Student: The target is a gamma-glutamylcyclotransferase from Lacimicrobium, with this sequence: MHNNADKCFYFAYGSNMSFQRIGARISPIQRVGVAQLLGFALKFHKVGRDGSAKGNAWCTGEEADSLWGVLYQLEHSQLEELDKIEGKGQGYDRRTVAVYQGPERVETQIYVATHIDDSLRPFDWYLHHVLSGARQNNLPVEHQNLIVQTTSIEDPDRDRYHREVSIYDNL

The starting design is a 68-residue minibinder: MIFSYLSKYYNFDDADIQFYAYHLIMVFGVKGFSDEEMKEILKKNYVIEDEEIYKKIIKKVKEILKKQ

The predicted pose of the binder on its target:
Amino acid sequence: MHNNADKCFYFAYGSNMSFQRIGARISPIQRVGVAQLLGFALKFHKVGRDGSAKGNAWCTGEEADSLWGVLYQLEHSQLEELDKIEGKGQGYDRRTVAVYQGPERVETQIYVATHIDDSLRPFDWYLHHVLSGARQNNLPVEHQNLIVQTTSIEDPDRDRYHREVSIYDNL
Amino acid sequence: MIFSYLSKYYNFDDADIQFYAYHLIMVFGVKGFSDEEMKEILKKNYVIEDEEIYKKIIKKVKEILKKQ
């Protein structure tokens, strides 16, 4: 019934790693598990529409570099909805890459920034989502520490801050 | 094939149990549902082909709801 050839994989390395955030955006959605994208690093430099930085998968070309994230399986129609949420063509593009769950290579969709600015910083609530997801999924401690050590700024729109983090209040 | 492959080779861990429990609550609104009703939702919407995993998820739902 839910088993057809129209399913695809999506690799989340930013705020969509949060159980609550992804559930509010795309549901139902199948969690496949933690995976890594080799030769990439997490950077907070994608230009957000709100003037803050969002996460990006930055190609370093170094085989020792790894970007940890969460692999989901979803319907093609859900991926089209996710394109709208992520602003495909308006700051992110969607690409196909290979990620690894242990020895298993999985081809997956990923969002990569098309506009970057290294002078921007993420808002406090955005980093909170990324860190929450990293901890919920038990990403390596070194990866969690990278997120913790990221300098964020207070979102001057305090109503937006409250709305963003309120998803954690009921669970 | 992909459902069967994924379900056979991935060990469901505590993160999986929490994920599906949270999603039963927030997506399907299962407060007050019976174990069988929750199990049917899991079977219909997710690739989880293991009775013991269903039990663990349902137990986690109950634990979360008791703390609210």
């Amino acid at each position: 019934m839910h088993n057809n050839a129209d399913k695809c994989f999506y690799f989340a390395y930013g705020s969509n790693m949060s159980f609550q955030r992804i559930g509010a955006r795309i549901s139902p959605i199948q969690r496949v598990g933690v995976a890594q994208l080799l030769g990439f690093a997490l950077k907070f430099h994608k230009v957000g529409r709100d003037g803050s930085a969002k996460g990006n998968a930055w190609c370093t070309g170094e085989e020792a570099d790894s970007l940890w994230g969460v692999l989901y399986q979803l319907e093609h129609s859900q991926l089209e909805e996710l394109d709208k949420i992520e602003g495909k063509g308006q700051g992110y593009d969607r690409r196909t890459v290979a990620v690894y769950q242990g020895p298993e290579r999985v081809e997956t969709q990923i969002y990569v920034a098309t506009h970057i600015d290294d002078s921007l910083r993420p808002f406090d609530w955005y980093l909170h989502h990324v860190l929450s997801g990293a901890r919920q999924n038990n990403l390596p401690v070194e990866h969690q520490n990278l997120i913790v050590q990221t300098t964020s700024i207070e979102d001057p729109d305090r109503d937006r801050y409250h709305r963003e983090v309120s998803i954690y209040d009921n669970l | 094939m992909i459902f069967s492959y994924l379900s056979k080779y991935y060990n469901f861990d505590d993160a999986d149990i929490q994920f599906y429990a949270y999603h039963l609550i927030m997506v399907f609104g299962v407060k007050g549902f019976s174990d069988e009703e929750m199990k049917e939702i899991l079977k219909k919407n997710y690739v989880i082909e293991d009775e013991e995993i269903y039990k663990k998820i349902i137990k986690k739902v109950k634990e979360i709801l008791k703390k609210q």

Where do they meet?

Tutor: The binder's second helix lies across target residues F19 to R31, and its third helix reaches target P28 and I29. Its first helix touches target F9, V32 and E104, while its tail meets the target's own C-terminal end, N170 and L171. All structures and effects on binding here are computed by a prediction model, not measured.

Student: Taking that design as the parent sequence, would D16L with I64K disrupt binding?

Tutor: Yes, predicted binding is badly disrupted. Binder D16, in the second helix, forms a salt bridge with target R31, which leucine cannot do. Binder I64, in the fourth, only grazes target L171. The mutant has no reliable placement, and either substitution could be responsible.

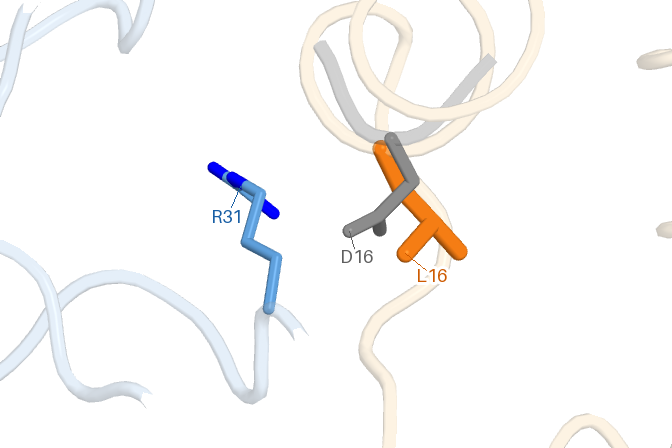
D16L beside target R31, with the old side chain gray, the new one orange and target residues blue. Throughout, dashed lines are the polar contacts of just the one model drawn; the text counts only contacts that most of the models share.

Student: Is Q18E with Q68K likely to strengthen binding?

Tutor: No, the prediction is weaker binding. Binder position 18, in the second helix, still rests against target F19, but now puts a charge by that nonpolar ring. At the binder's tip, K68 leans on target L171, giving up glutamine's hydrogen bond to the target N170 backbone. Either could be costly.

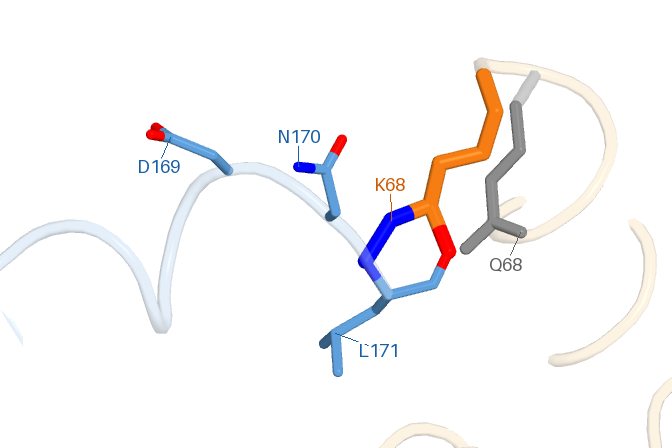
Q68K near target D169, N170 and L171.

Student: Would K43R with Y46W be a step backward?

Tutor: Yes, a long one in the model. Both lie in the binder's third helix. K43 brushes target H2, and arginine finds no lasting partner. Y46 nestles against target P28 and I29; tryptophan lies against P28 and Q30 and hydrogen-bonds to the I29 backbone. The larger ring may fit poorly despite that bond, though it is not tested alone.

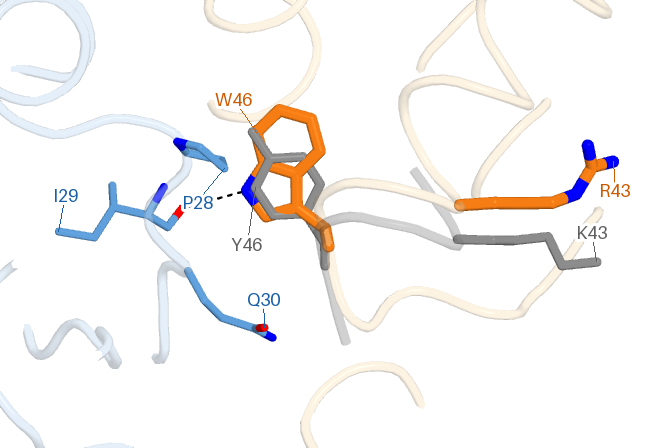
Y46W and K43R, shown with target P28, I29 and Q30.

Student: What would you expect from Y20F?

Tutor: Expect much weaker binding. Binder Y20, in the second helix, hydrogen-bonds to target Q30 and the backbone of target R31. Phenylalanine lacks only the hydroxyl, yet the model can no longer place the binder with confidence. That suggests the hydroxyl anchors the helix to this target strand.

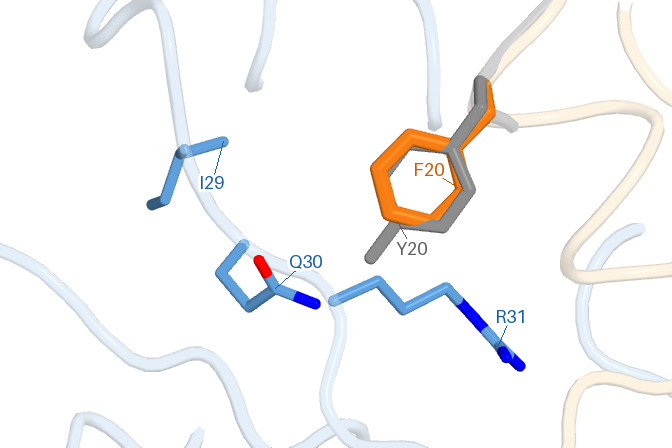
Y20F laid onto the parent's pose, near target I29, Q30 and R31.

Student: Does K44Y with N45K bind more tightly or more loosely than the parent sequence?

Tutor: More tightly, by prediction, so this mutant becomes the parent sequence. In the third helix, Y44 has no stable partner where lysine skimmed target H2, and K45 meets target P28 as asparagine did. The binder shifts: its F19 reaches target I29 and its Y46 backbone hydrogen-bonds to target Q30, while first-helix contacts with target F9, V32 and E104 disappear. The reseating may explain the gain, but neither substitution can be credited alone.

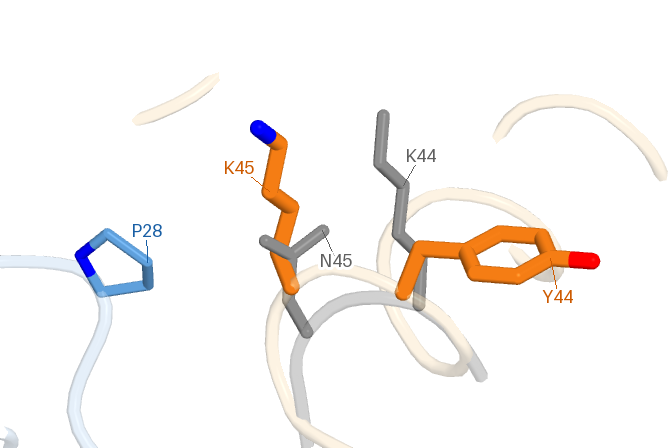
N45K and K44Y, shown with target P28.

Student: Tell me whether M1S with M26K leaves binding better or worse.

Tutor: Far worse, as modelled. Binder position 1 stays off the target either way. Binder M26, in the second helix, lies snugly over target Q20, G23 and A24, whereas lysine turns to target L171. Binder F19 also loses target I29. Abandoning methionine's patch is the likelier cause.

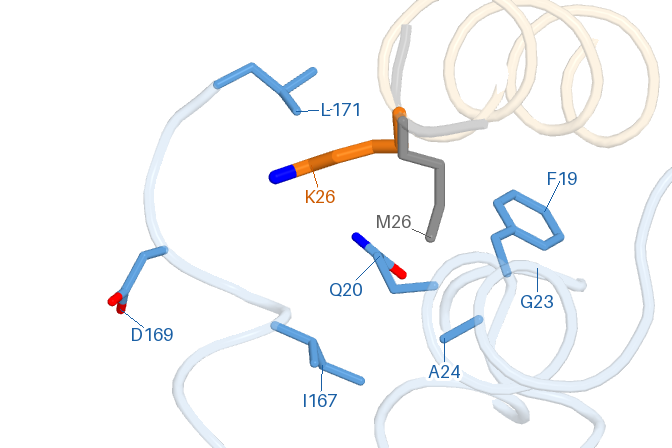
M26K among target F19, Q20, G23, A24 and L171.

Student: Would D16Y with Y22V disrupt binding?

Tutor: Yes, severely, the model predicts, and no dependable pose emerges. Tyrosine cannot replace binder D16's salt bridge to target R31. Valine is probably too short to span target F19, Q20 and L171 as binder Y22 does from the second helix. The two effects cannot be separated.

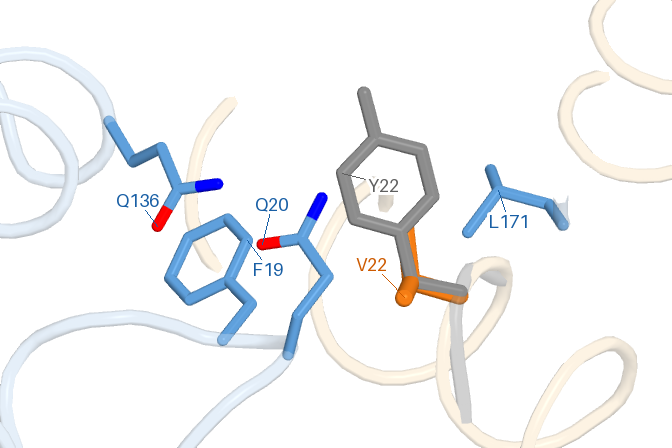
Y22V laid onto the parent's pose, near target F19, Q20, Q136 and L171.

Student: Is Q18H with K45L likely to strengthen binding?

Tutor: No, it is predicted to weaken it. Binder H18 still touches target F19, and binder L45 still touches target P28. Binder Y22 slips off target Q20 and the tail rearranges, but the contacts offer no clear explanation.

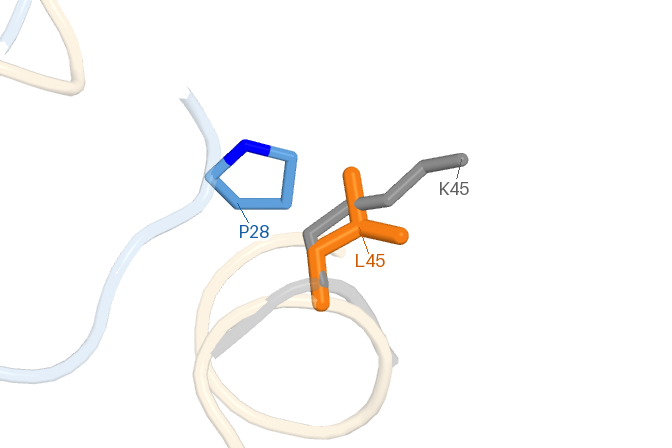
K45L beside target P28.

Student: Would M26K by itself be a step backward?

Tutor: Yes, computed binding worsens greatly, so the earlier drop needs no help from M1S. Lysine again leaves target Q20, G23 and A24, and only skims target D169 to L171. The pose moves, and binder F19 loses target I29. Small glycine and alanine residues offer a shallow, nonpolar surface, which plausibly suits methionine much better than a charged group that prefers water.

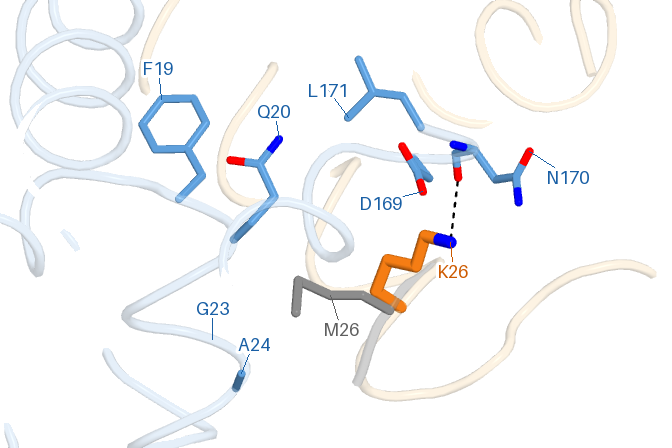
M26K with target Q20, G23, A24 and D169 to L171.

Student: What would you expect from I2L?

Tutor: Expect roughly unchanged binding, so the parent sequence stays. Binder I2, in the first helix, has had no consistent target contact since the pose shifted with K44Y and N45K. Leucine, a similar hydrophobic residue, has none either.

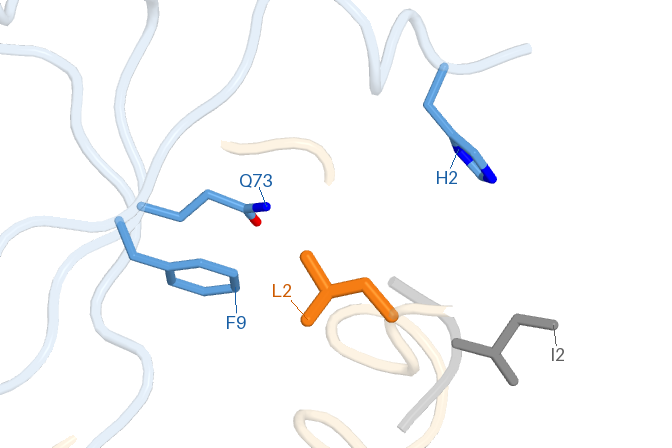
I2L with target H2, F9 and Q73.

Student: Does D16T with Y46F bind more tightly or more loosely?

Tutor: Neither; it is predicted to bind about as well and is not carried forward. Binder T16 hydrogen-bonds to target R31 in place of the salt bridge. Binder F46 loses target I29 but keeps target P28 and the backbone bond to target Q30. The pose adjusts, and binder H23 gains contacts with target I22 and S27. In this combination, at least, both the charge at 16 and the hydroxyl at 46 appear dispensable.

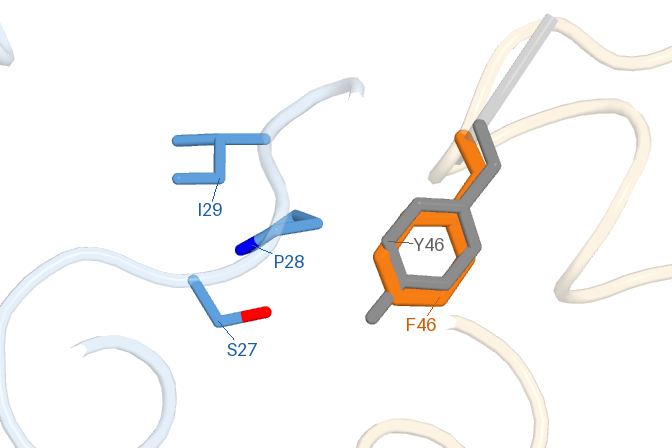
Y46F beside target S27, P28 and I29.

Student: Tell me whether M1Q with Y46W leaves binding better or worse.

Tutor: Much worse, by prediction. Binder Q1 picks up target N4, where methionine had no steady partner. Binder W46 stays on target P28 and again bonds to the target I29 backbone, but binder F19, K45 and V47 lose their packing against target I29, P28 and Q30, respectively. Both tryptophan mutants fare badly, which points toward excess bulk without proving it.

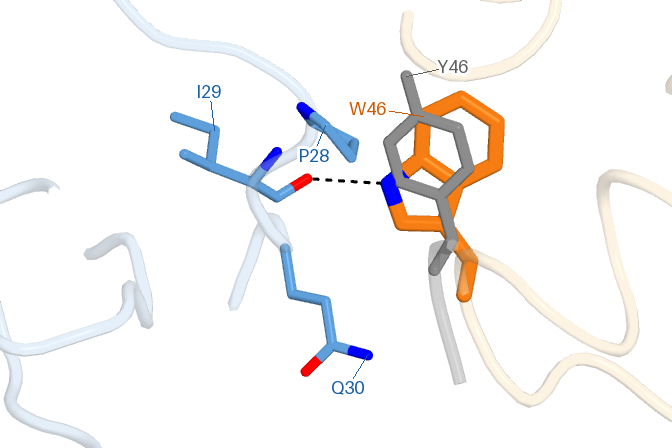
Y46W beside target P28, I29 and Q30.

Student: Would H23Q disrupt binding?

Tutor: No, predicted binding looks undisturbed, and the parent sequence stands. Binder H23, in the second helix, touches target G23 and hydrogen-bonds to the target F19 backbone. Glutamine keeps that bond, which may matter more than the ring. As the pose shifts, binder M26 leaves target G23 and A24 while binder V27 moves onto G23, perhaps compensating.

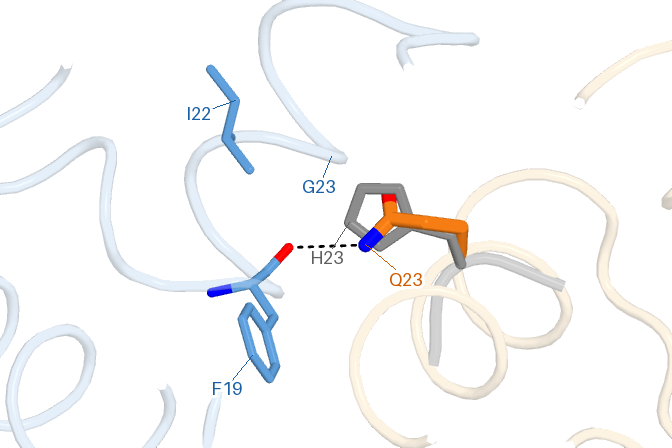
H23Q with target F19, I22 and G23.

Student: Is Y20Q likely to strengthen binding?

Tutor: No, the model has it weakening sharply. Glutamine can form hydrogen bonds, but here it does not hold the target R31 backbone as tyrosine does. Binder F19 loses target I29, binder Y46 loses its bond to target Q30, and binder K8 comes near the like charge of target R31. Together with Y20F, this suggests the position needs both tyrosine's reach and its hydroxyl.

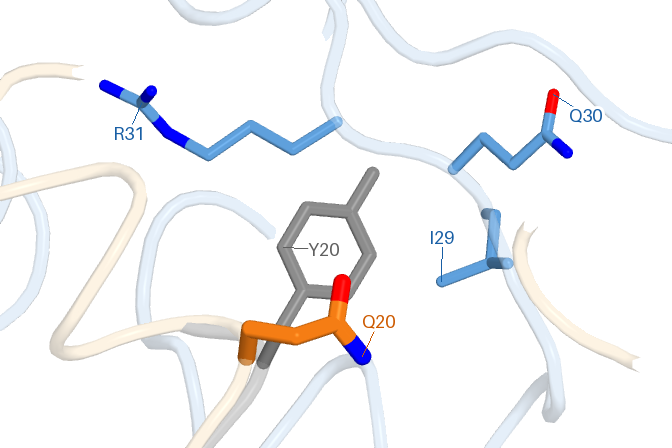
Y20Q near target I29, Q30 and R31.

Student: Would I25S with Q68Y be a step backward?

Tutor: Yes, modelled binding worsens. Binder I25, in the second helix, makes a hydrophobic contact with target L171 that small, polar serine loses. Binder Y68 touches and hydrogen-bonds to target N170, whereas glutamine engaged L171. The pose shifts and binder Y22 also leaves L171, so uncovering that leucine may be the cost of the pair.

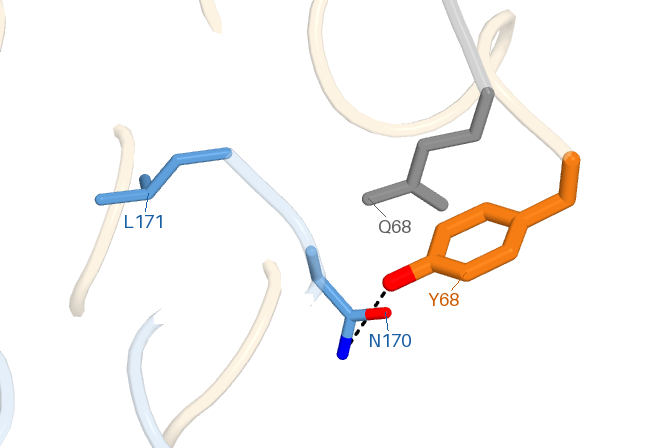
Q68Y beside target N170 and L171.

Student: What would you expect from I2K with I64M?

Tutor: Expect weaker binding. Neither isoleucine nor lysine at binder position 2 holds on to the target. Binder I64 rests against target L171 in the parent, but methionine does not, and binder I25 loses L171 too as the pose moves. Reduced packing around that leucine is again a plausible cause, though I2K may contribute.

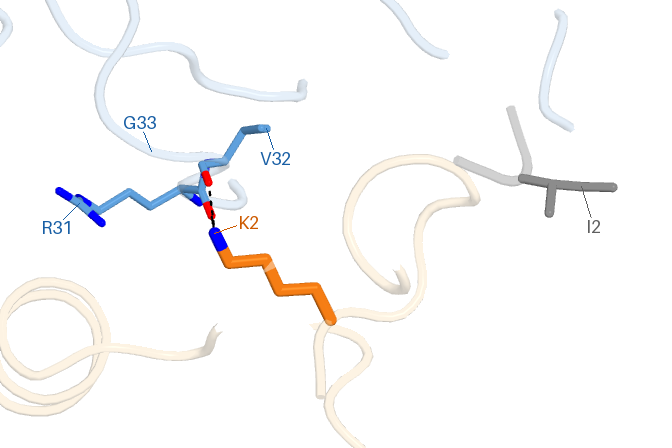
I2K with the parent binder laid onto the mutant's pose, near target R31, V32 and G33.

Student: Does F19I with Y20F bind more tightly or more loosely?

Tutor: Far more loosely, according to the prediction, with no trustworthy pose. Binder F19, in the second helix, sits among target F19, I29, R31 and Y72, a space isoleucine might underfill. But Y20F removes the hydroxyl that bonds to the target R31 backbone and is very damaging alone, so this says little about F19I.

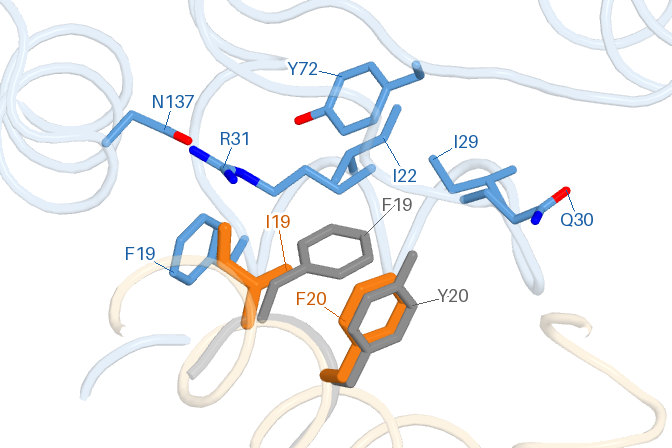
F19I and Y20F laid onto the parent's pose, near target F19, I29, Q30, R31 and Y72.

Student: Tell me whether Q18L leaves binding better or worse.

Tutor: Better, as computed, and it becomes the parent sequence. Binder L18 lies against target F19 as glutamine did, but a nonpolar side chain probably suits that aromatic ring better. This fits the poorer mutants carrying glutamate or histidine here, though each had a second substitution. Binder M26 also gains target L171, while binder Q68 trades its packing on L171 for a bond to the target N170 backbone.

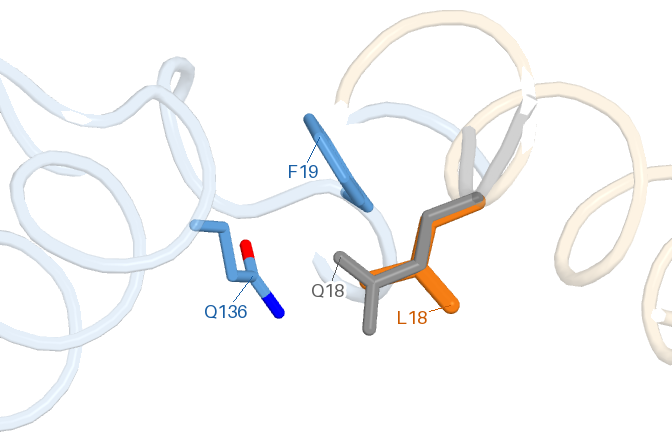
Q18L beside target F19 and Q136.

Student: Which design is best overall?

Tutor: The one carrying Q18L, K44Y and N45K. It has a confidently modelled interface and is predicted to bind far better than the starting design. Its sequence is: MIFSYLSKYYNFDDADILFYAYHLIMVFGVKGFSDEEMKEILKYKYVIEDEEIYKKIIKKVKEILKKQ

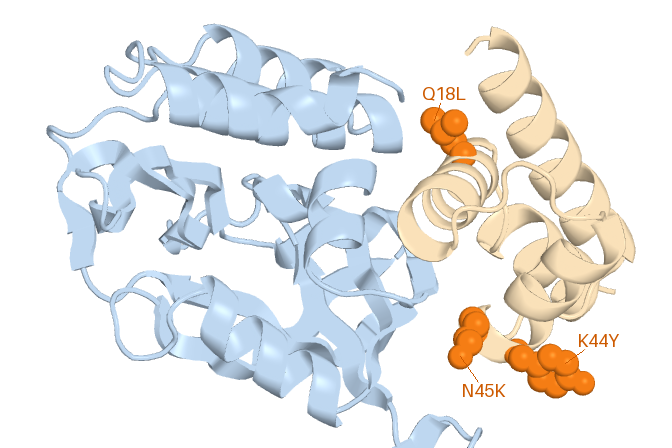
The final complex, with the target pale blue, the binder pale orange and the side chains that differ from the start as orange spheres.

Student: What does this target want from a binder?

Tutor: The predictions favor an interface carried by the binder's second helix. The clearest preferences, each backed by a single substitution, are tyrosine at 20 to reach the target R31 backbone, methionine at 26 over target Q20, G23 and A24, and leucine at 18 against target F19. Position 23 accepts histidine or glutamine, both of which bond to the target F19 backbone.

With less certainty, they favor aromatic residues at binder 19 and 22 around target F19, a small polar partner for target R31 at 16, and isoleucines at 25 and 64 near target L171. In the third helix, they favor Y44 and K45 as a pair, and a single aromatic ring at 46 against target P28.

They argue against phenylalanine or glutamine at binder 20 and lysine at 26. Mutants with tryptophan at 46, leucine or tyrosine at 16, or less packing around target L171 are also predicted to bind worse, though those lessons rest on paired substitutions.